# Supplementary Note: Mutations in an Antibody Fv Against a DUF1018 Domain-Containing Protein

Target, a DUF1018 domain-containing protein from Bacteroidia: MQTLMDRQQKLLLKKFHTLCGKAGIGEENKRAIVGSYGHVSSRDMSARELLDACEKIDISMRPNAVELDKWRKRLIAAIFGWRKALGKPSNMNEVKAIACRAAQAESFNAIPLERLRSLYYAFTKKQKDLEMVGELTAEELNYSAWVN

Starting binder, an antibody Fv with chains HC and LC, each numbered sequentially: VH: DVQLQESGPSLVKPSQTLSLTCSVTGDSIRYAFLSWIRKFPGNRLEYMGYVFFDFPPVYNPSLKSRISITRDTSKNQYYLDLNSVTTEDTATYYCANPFGDYWGQGTLVTVSA VL: DIVLTQSPATLSVTPGNSVSLSCRASQSVGNNLHWYQQKSHESPRLLIKAASTRESGIPSRFSGSGSGTDFTLSINSVETEDFGMYFCQQVYAFPFTFGGGTKLEIK

Folding the sequences together gives this model.
Amino acid sequence: MQTLMDRQQKLLLKKFHTLCGKAGIGEENKRAIVGSYGHVSSRDMSARELLDACEKIDISMRPNAVELDKWRKRLIAAIFGWRKALGKPSNMNEVKAIACRAAQAESFNAIPLERLRSLYYAFTKKQKDLEMVGELTAEELNYSAWVN
Amino acid sequence: DVQLQESGPSLVKPSQTLSLTCSVTGDSIRYAFLSWIRKFPGNRLEYMGYVFFDFPPVYNPSLKSRISITRDTSKNQYYLDLNSVTTEDTATYYCANPFGDYWGQGTLVTVSA
Amino acid sequence: DIVLTQSPATLSVTPGNSVSLSCRASQSVGNNLHWYQQKSHESPRLLIKAASTRESGIPSRFSGSGSGTDFTLSINSVETEDFGMYFCQQVYAFPFTFGGGTKLEIK
Repeated sequence: MQTLMDRQQKLLLKKFHTLCGKAGIGEENKRAIVGSYGHVSSRDMSARELLDACEKIDISMRPNAVELDKWRKRLIAAIFGWRKALGKPSNMNEVKAIACRAAQAESFNAIPLERLRSLYYAFTKKQKDLEMVGELTAEELNYSAWVN
Repeated sequence: DVQLQESGPSLVKPSQTLSLTCSVTGDSIRYAFLSWIRKFPGNRLEYMGYVFFDFPPVYNPSLKSRISITRDTSKNQYYLDLNSVTTEDTATYYCANPFGDYWGQGTLVTVSA
Repeated sequence: DIVLTQSPATLSVTPGNSVSLSCRASQSVGNNLHWYQQKSHESPRLLIKAASTRESGIPSRFSGSGSGTDFTLSINSVETEDFGMYFCQQVYAFPFTFGGGTKLEIK
């Protein structure tokens, strides 16, 4: 029935925009997804195309347990390495607290996968910058206080 | 934050395939948008194409079937393949996010006999 | 493809003076237009997105205006670090084409 298919398309269009919001996909990136189906506007996408897009966005948000464990371990090591380079000994509780504060998360195990990755590279870069520049400036010591 | 670095040959002969790599740090490419853009001699910029996750890649029609953008999530790398190059493909090649927030440093590729 | 025409091709200015750079699209792109700066031997740097929204870290002397087909990048009180190439890009319809650029140089 023509009206049922139009209703399905409208429902999937709403779902598409809701999923993009949940995934943090902004308007420009949303247009890029729509472009993958050959359209400029999401309103021109068929129900099939919208269903496919929704499924791909939903899958992209699912954490992989093995990958989560890998990046949790990597982030912990990066923070330990950075703290050691600063001459500030740390224990596991302090390292996890630093991670939670940097991620704005209530607990370490609640930090999303994408944040684990970006934080890993951020702390690794901080350590590399210390090794290349030599001594810290007062501004860099103040920045360290931010993560405590 | 995200860092992008292009690598590959600086010299390619006509009719060969130009193959470039974009190495990404600061985020997983599994969840990232990535594009290839090139700058010709004379300051003309061309948007070549982009890809995100398992969505179909989008290619500039001017490149037709010559272009392929692929990825390897285990290496956190994107790849550009441009087939059957001519001297008109001489350009600086950039990887970037689709709307220009982050750019690689660029790599000059010269196509010459 | 949507053609973007930038003018002038070259703009000579004394530091401290103000300038305006023009970008004209061959069809309406709404506000879907970005401005970039590219200095010698550097990658492009996003200045303005969505015609008028300044990116984080871009000095307030840069501003963008316009919609539809006619767009302007304004630089109040040009500083020595501002010299280089400026490009507009439409992000309305793929391929997301660029203008030919305006070279801003010291007078």

All structures and binding outcomes below are computed, not measured, and experiments might disagree with them.

## Step 1: HC Trp27, HC Tyr99, LC His92

The entry for the variant with tryptophan in place of HC Asp27, tyrosine in place of HC Phe99 and histidine in place of LC Tyr92 carried a predicted verdict of severely impaired binder. In the parent, Asp27 (CDR-H1) lightly touched target Arg117 and Tyr121, Phe99 (CDR-H3) packed against target Glu28 and Ala32, and LC Tyr92 (CDR-L3) covered target Val40. The variant could not be placed with confidence, so its new contacts are unknown. Tryptophan is far bulkier than aspartate, and may have fitted poorly at position 27. The starting binder remained the parent.

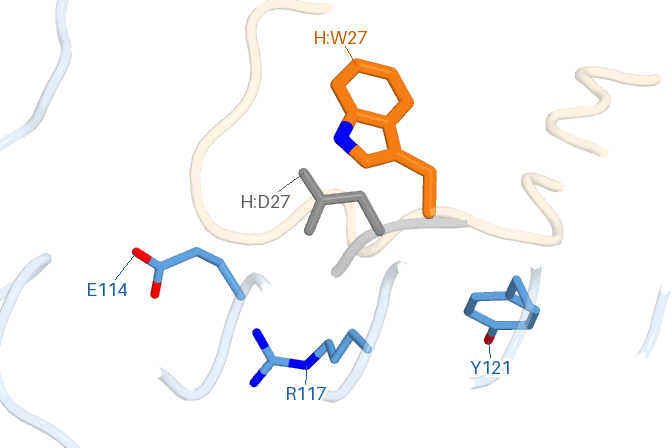
Close-up of tryptophan in place of HC Asp27 on the earlier pose, with the old side chain gray, the new one orange, and target Glu114, Arg117 and Tyr121 blue. Each close-up shows one of several predicted models, with close polar atoms joined by dashes; some don't hold up in repeat predictions, and the text doesn't count them.

## Step 2: HC Arg31, HC Gly55, LC Val93

For the variant with arginine in place of HC Tyr31, glycine in place of HC Phe55 and valine in place of LC Ala93, the interface with the target was predicted to bind worse. Tyr31 (CDR-H1) had packed on target Ser60 and Leu113, and LC Ala93 (CDR-L3) on target Val40. Phe55 (CDR-H2) had the broadest contact, spanning target Ile33, Tyr37, Ala53, Lys56 and Ile57. No reliable pose showed what replaced these contacts, but glycine has no side chain to fill phenylalanine's place, a likely part of the loss. The parent was unchanged.

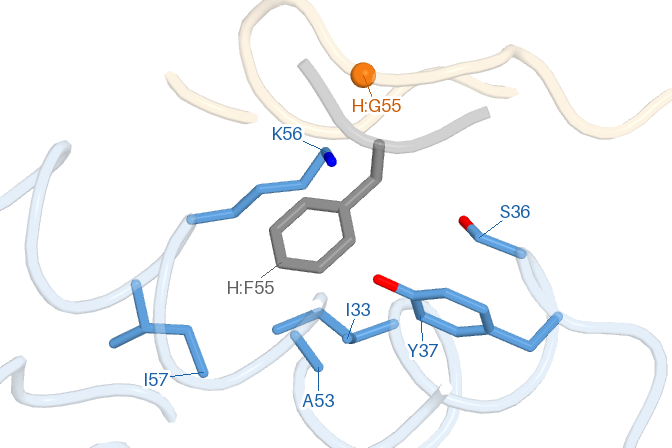
Close-up of glycine in place of HC Phe55 on the earlier pose, with target Ile33, Ser36, Tyr37, Ala53, Lys56 and Ile57.

## Step 3: HC Glu26, HC Ile33, HC Val50

With glutamate in place of HC Gly26, isoleucine in place of HC Phe33 and valine in place of HC Tyr50, the predicted affinity of the binder for the target fell sharply. Gly26 (CDR-H1) had only grazed target Tyr121, while Phe33 (CDR-H1) packed on target Asn29, Ala32 and Ile33. Tyr50 (CDR-H2) packed on target Ala32 and hydrogen-bonded to its backbone. The variant's pose was uncertain. Valine cannot make a side-chain hydrogen bond, which may have contributed. None of the three mutations was kept.

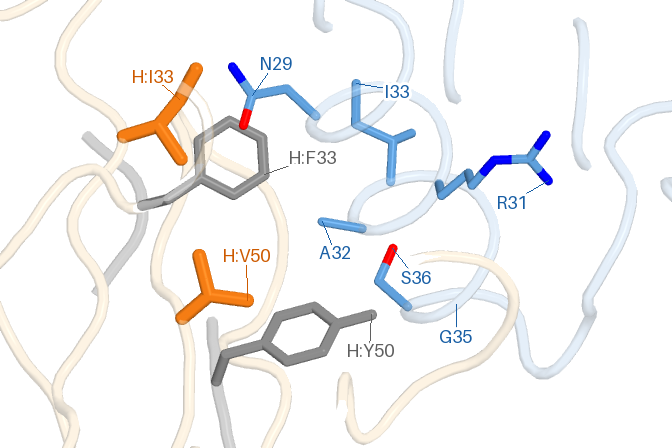
Close-up of isoleucine in place of HC Phe33 and valine in place of HC Tyr50, with target Asn29, Arg31, Ala32, Ile33, Gly35 and Ser36.

## Step 4: HC Lys26, HC Phe28, LC Thr92

With lysine in place of HC Gly26, phenylalanine in place of HC Ser28 and threonine in place of LC Tyr92, the predicted binding verdict was worsened. Gly26 and Ser28, both in CDR-H1, had made only slight contact with target Tyr121 and Arg117, respectively. LC Tyr92 had packed on target Val40. The model gave no trustworthy placement for the new side chains. Threonine is much smaller than tyrosine and may have covered Val40 less well. The parent stayed the starting binder.

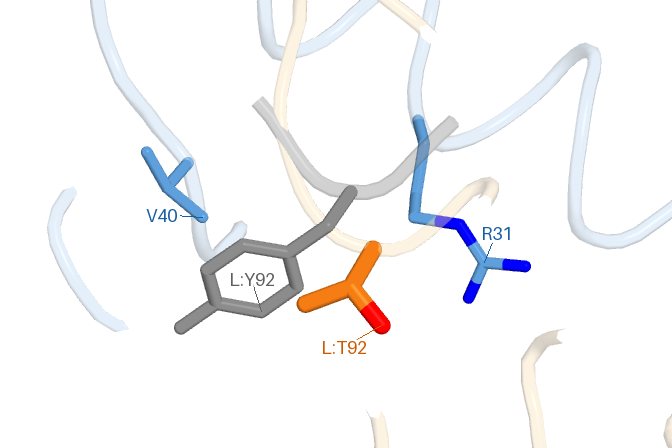
Close-up of threonine in place of LC Tyr92, with target Arg31 and Val40.

## Step 5: HC Asn58, HC Tyr100, LC Ser93

In this model, asparagine in place of HC Val58, tyrosine in place of HC Gly100 and serine in place of LC Ala93 appeared to leave the binder better at binding the target. Val58 (CDR-H2) had packed on target Ser36; Asn58 kept that contact and hydrogen-bonded to the backbone of target Gly35. Gly100 (CDR-H3) had made no steady contact, whereas Tyr100 hydrogen-bonded to target Glu114 and packed on Ser118 and Tyr121. LC Ser93 still packed on Val40. Nearby, HC Tyr31 exchanged target Ser60 for Glu67. The added polar and aromatic contacts plausibly helped, though the mutations were not separated. All three were carried forward into a new parent.

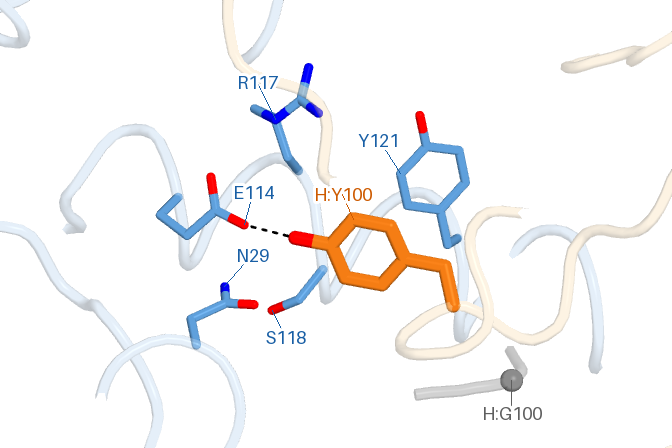
Close-up of tyrosine in place of HC Gly100, with the old binder on the new pose and target Asn29, Glu114, Arg117, Ser118 and Tyr121.

## Step 6: HC Phe31, HC Gly100, LC Thr91

The entry for the variant with phenylalanine in place of HC Tyr31, glycine in place of HC Tyr100 and threonine in place of LC Val91 was predicted to be an impaired binder. Phe31 packed on target Ser60 instead of Glu67. Gly100 lost the hydrogen bond to target Glu114 and the packing on Ser118 and Tyr121. LC position 91 (CDR-L3) kept its faint contact with target Arg31. Elsewhere, the hydrogen bond from LC His34 to target Glu28 disappeared. Removing the Tyr100 side chain probably contributed. The parent from step 5 was retained.

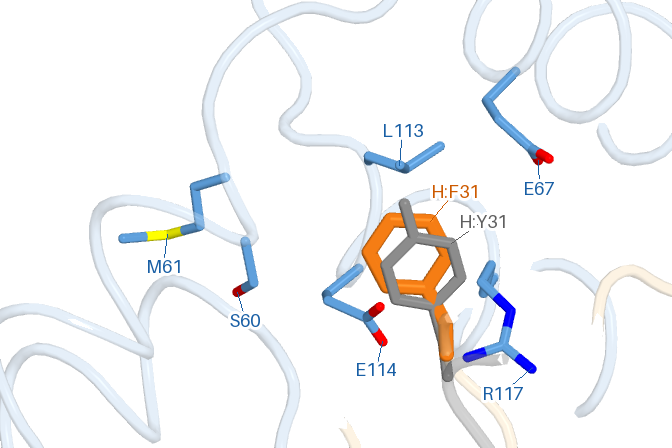
Close-up of phenylalanine in place of HC Tyr31, with target Ser60, Met61, Glu67, Leu113, Glu114 and Arg117.

## Step 7: HC Tyr99, LC Asp32, LC Leu91

For the variant with tyrosine in place of HC Phe99, aspartate in place of LC Asn32 and leucine in place of LC Val91, the interface with the target was predicted to bind far worse. Phe99 had packed on target Glu28, Asn29 and Ala32. LC Asn32 (CDR-L1) and LC Val91 had each made only marginal contact with target Arg31. The modelled pose was too uncertain to show new contacts. Tyrosine adds a polar hydroxyl to phenylalanine's ring, which may not have suited this spot. The parent did not change.

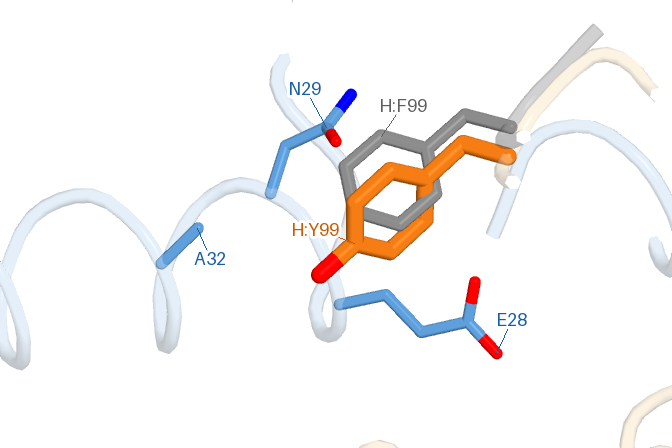
Close-up of tyrosine in place of HC Phe99, with target Glu28, Asn29 and Ala32.

## Step 8: HC Glu52, HC Tyr54, LC Leu92

With glutamate in place of HC Phe52, tyrosine in place of HC Asp54 and leucine in place of LC Tyr92, the predicted affinity of the binder for the target dropped greatly. Phe52 (CDR-H2) had packed on target Asn29 and Ile33, Asp54 (CDR-H2) on Lys56, and LC Tyr92 on Val40. What followed these contacts could not be resolved. A charged glutamate is a poor match for nonpolar Ile33, a plausible part of the loss. The mutations were dropped.

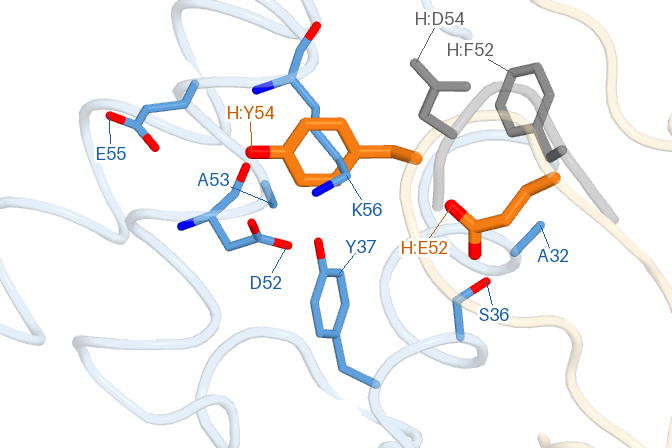
Close-up of glutamate in place of HC Phe52 and tyrosine in place of HC Asp54 on the earlier pose, with target Ala32, Ser36, Tyr37, Asp52, Ala53, Glu55 and Lys56.

## Step 9: HC Arg31, HC Gly55, HC Gly100

With arginine in place of HC Tyr31, glycine in place of HC Phe55 and glycine in place of HC Tyr100, the predicted binding verdict was strongly worsened. The parent had Tyr31 against target Glu67, Phe55 across Ile33, Tyr37, Ala53, Lys56 and Ile57, and Tyr100 bonded to Glu114 and packed on Ser118 and Tyr121. The variant had no dependable pose. Two glycines removed two large aromatic side chains at once, which probably cost much of the contact surface. The step 5 design remained the parent.

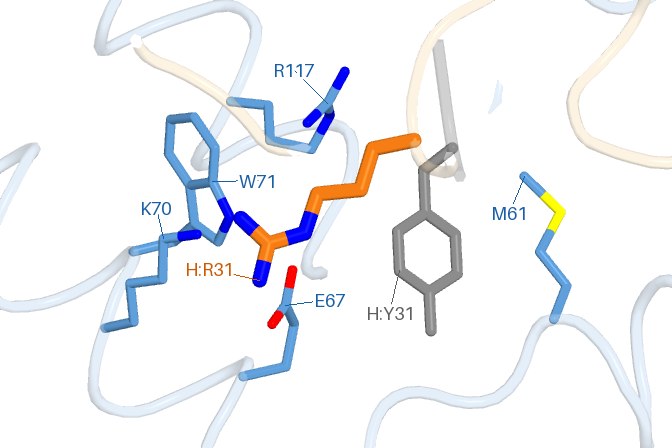
Close-up of arginine in place of HC Tyr31 on the earlier pose, with target Met61, Glu67, Lys70, Trp71 and Arg117.

## Step 10: HC Ile33, HC Ser57, LC Tyr96

In this model, isoleucine in place of HC Phe33, serine in place of HC Pro57 and tyrosine in place of LC Phe96 appeared to leave the binder better at binding the target. Phe33 had packed on target Ala32; Ile33 packed on both Asn29 and Ala32. Position 57 (CDR-H2) still only brushed target Ser36, while LC Tyr96 (CDR-L3) gained faint contact with Arg31 and Ala32. HC Tyr31 regained Ser60, and LC Ser93 lost Val40. Isoleucine is smaller yet still nonpolar, which may have suited Ala32, but its share of the gain was not isolated. All three mutations joined those of step 5 in the new parent.

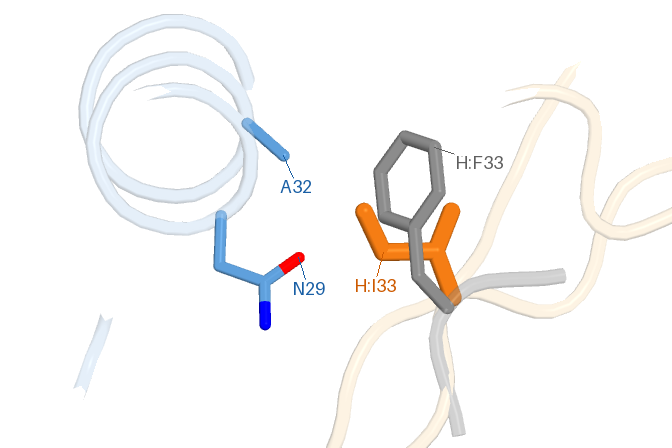
Close-up of isoleucine in place of HC Phe33, with target Asn29 and Ala32.

## Step 11: HC Thr52, HC Glu100, HC His102

The entry for the variant with threonine in place of HC Phe52, glutamate in place of HC Tyr100 and histidine in place of HC Tyr102 carried a predicted verdict of severely impaired binder. Thr52 only skimmed target Ala32 and Ile33, where Phe52 had packed on Asn29 and Ile33. Glu100 kept a trace of contact with Asn29 but none with Glu114 or Ser118, and His102 (CDR-H3) lost Tyr102's packing on Tyr121. The pose shifted, and HC Tyr31 gained packing on Ile25 and a hydrogen bond to Ser60. Threonine offers less nonpolar surface than phenylalanine, a likely contributor. The step 10 parent stood.

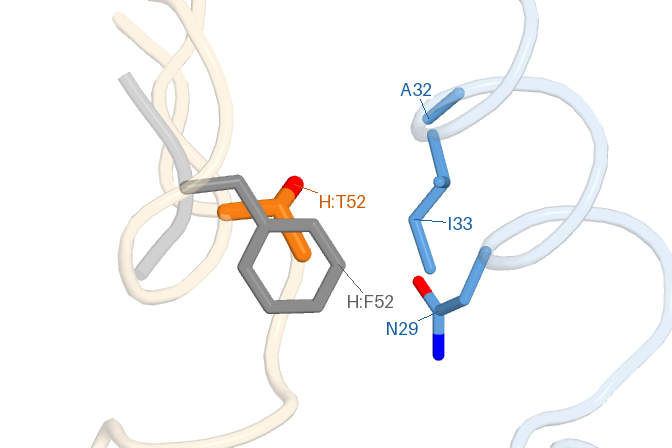
Close-up of threonine in place of HC Phe52, with target Asn29, Ala32 and Ile33.

## Step 12: HC Val31, HC Met50, LC Gln55

For the variant with valine in place of HC Tyr31, methionine in place of HC Tyr50 and glutamine in place of LC Glu55, the interface with the target was predicted to bind far worse. Tyr31 had packed on target Ser60, Leu113 and Arg117. Tyr50 had packed on Ala32 and hydrogen-bonded to the backbones of Ala32 and Ser36, while LC Glu55 (CDR-L2) scarcely met Lys125. The new arrangement was unclear. Methionine lacks tyrosine's hydroxyl, so losing those hydrogen bonds may have mattered. The parent was kept.

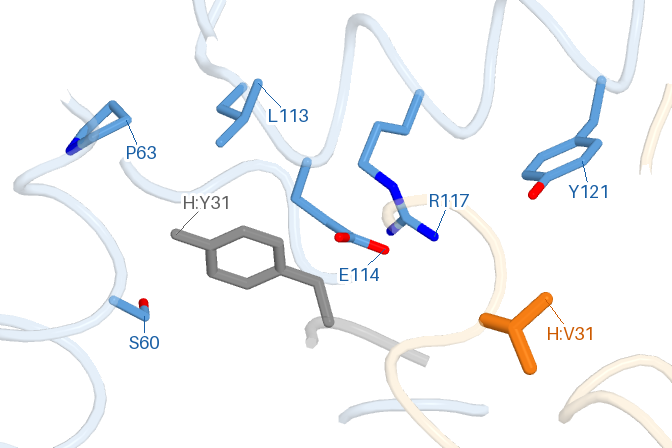
Close-up of valine in place of HC Tyr31 on the earlier pose, with target Ser60, Pro63, Leu113, Glu114, Arg117 and Tyr121.

## Step 13: HC Val55, HC Phe100, LC Arg49

With valine in place of HC Phe55, phenylalanine in place of HC Tyr100 and arginine in place of LC Lys49, the predicted affinity of the binder for the target fell sharply. Phe55 had its usual wide packing on target Ile33, Tyr37, Ala53, Lys56 and Ile57. Tyr100 by now made only light contact with Asn29, Glu114 and Ser118, and LC Lys49 (framework) formed a salt bridge with Glu28. The fate of these contacts was not modelled confidently. Valine is too small to cover all that phenylalanine did, which may explain part of the drop. Nothing was carried forward.

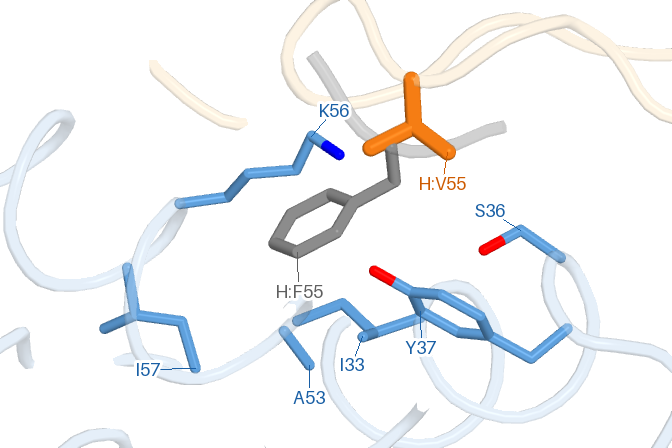
Close-up of valine in place of HC Phe55 on the earlier pose, with target Ile33, Ser36, Tyr37, Ala53, Lys56 and Ile57.

## Step 14: HC Trp53, HC Gly54, HC Val99

With tryptophan in place of HC Phe53, glycine in place of HC Asp54 and valine in place of HC Phe99, the predicted binding verdict was strongly worsened. Trp53 (CDR-H2) held target Ile59 and Ser60 and added Lys56. Gly54 retained only a trace of Asp54's contact with Lys56, and Val99 still packed on Glu28. Losing aspartate's negative charge beside Lys56 may have hurt, but the contacts do not fully explain so large a decline. The parent was unaltered.

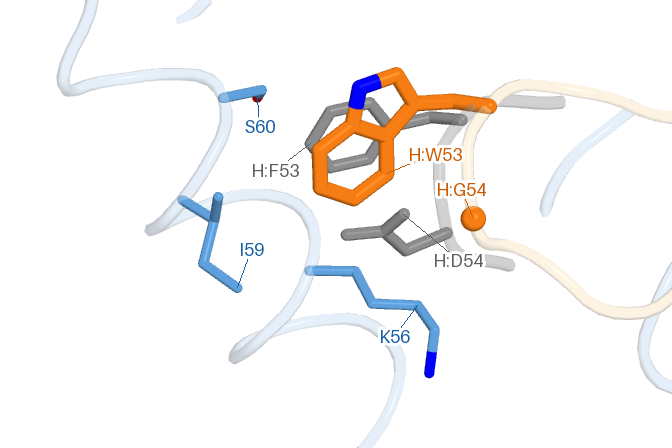
Close-up of tryptophan in place of HC Phe53 and glycine in place of HC Asp54, with target Lys56, Ile59 and Ser60.

## Step 15: HC Glu27, HC Glu50, HC Val99

In this model, glutamate in place of HC Asp27, glutamate in place of HC Tyr50 and valine in place of HC Phe99 appeared to leave the binder much worse at binding the target. Asp27 had formed a salt bridge with target Arg117, a hydrogen bond to Tyr121, and packing on Trp71 and Tyr121. Tyr50 had its backbone hydrogen-bonding partners, Ala32 and Ser36, and Phe99 packed on Glu28. The variant's pose was not reliable. Glutamate keeps aspartate's charge but is longer, and the extra length may have disturbed a close fit at position 27. The mutations were set aside.

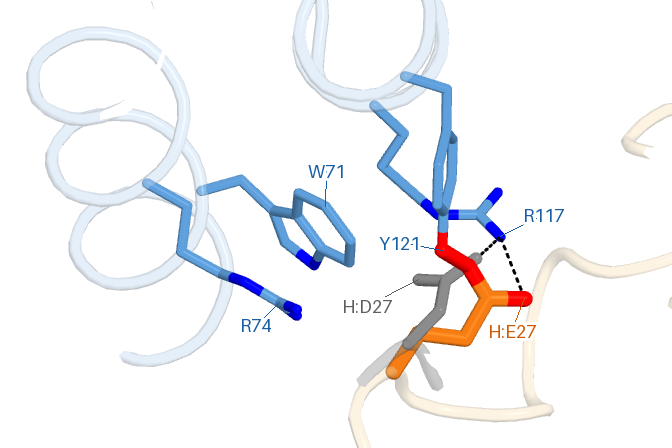
Close-up of glutamate in place of HC Asp27, with target Trp71, Arg74, Arg117 and Tyr121.

## Step 16: HC Ser26, HC Gly30, LC Met55

The entry for the variant with serine in place of HC Gly26, glycine in place of HC Arg30 and methionine in place of LC Glu55 was predicted to be an impaired binder. Gly26 lost the hydrogen bond its backbone had made to target Arg74. The faint contacts of HC Arg30 (CDR-H1) with Ile59 and of LC Glu55 with Lys125 also vanished. HC Tyr31 gained packing on Ala23 and Ile25 and a hydrogen bond to Ser60, without offsetting the decline. Even a small side chain at position 26 may have been unwelcome. The step 10 parent was retained.

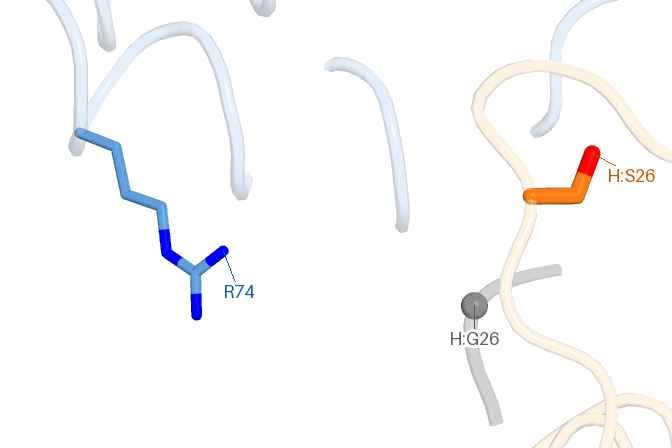
Close-up of serine in place of HC Gly26, with target Arg74.

## Final design

The best design was the step 10 parent, predicted to bind far better than the starting binder. It carried HC Ile33, Asn58, Ser57 and Tyr100, and LC Ser93 and Tyr96.

Final binder, HC and LC: VH: DVQLQESGPSLVKPSQTLSLTCSVTGDSIRYAILSWIRKFPGNRLEYMGYVFFDFPSNYNPSLKSRISITRDTSKNQYYLDLNSVTTEDTATYYCANPFYDYWGQGTLVTVSA VL: DIVLTQSPATLSVTPGNSVSLSCRASQSVGNNLHWYQQKSHESPRLLIKAASTRESGIPSRFSGSGSGTDFTLSINSVETEDFGMYFCQQVYSFPYTFGGGTKLEIK

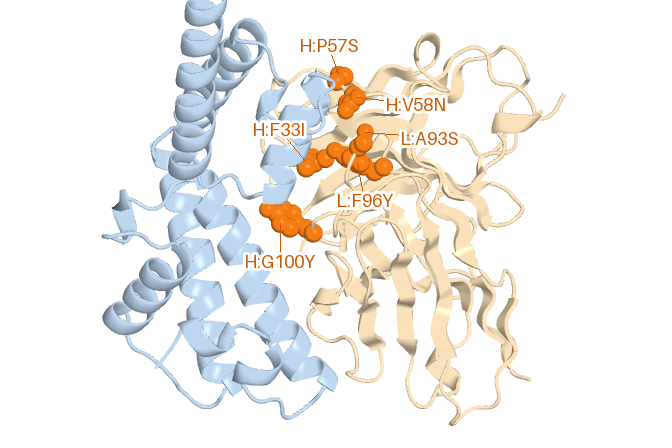
The whole final complex, with the target pale blue, the binder pale orange, and side chains that differ from the start as orange spheres.

## What this target wants from a binder

The predictions favor an HC-dominated interface. In CDR-H2, large aromatics should be kept at 52 and 55, where Phe52 meets target Ile33 and Phe55 spans Ile33 to Ile57; charged, polar or smaller replacements came only with losses. Tyr50 should keep its hydrogen bonds to the target backbone, and Asp54 its negative charge near Lys56. Asn58, able to bond to the Gly35 backbone, arrived with a gain.

In CDR-H1, the predictions favor Gly26 without a side chain, Asp27 paired with Arg117, and Tyr31 near Ser60 and Leu113. Position 33 wants a nonpolar side chain: isoleucine appeared in one losing and one winning combination, so its own effect is unsettled. In CDR-H3, Phe99 and Tyr102 are best left alone, and Tyr100 is favored over glycine, although its contacts were light in the final design.

On LC, a salt bridge from Lys49 to Glu28 and a tyrosine at 92 against Val40 are worth preserving. What to avoid is trimming the aromatics, putting charge against Ile33, or adding bulk at HC 26 and 27. Because mutations always came in threes, each of these lessons about a single position remains an inference.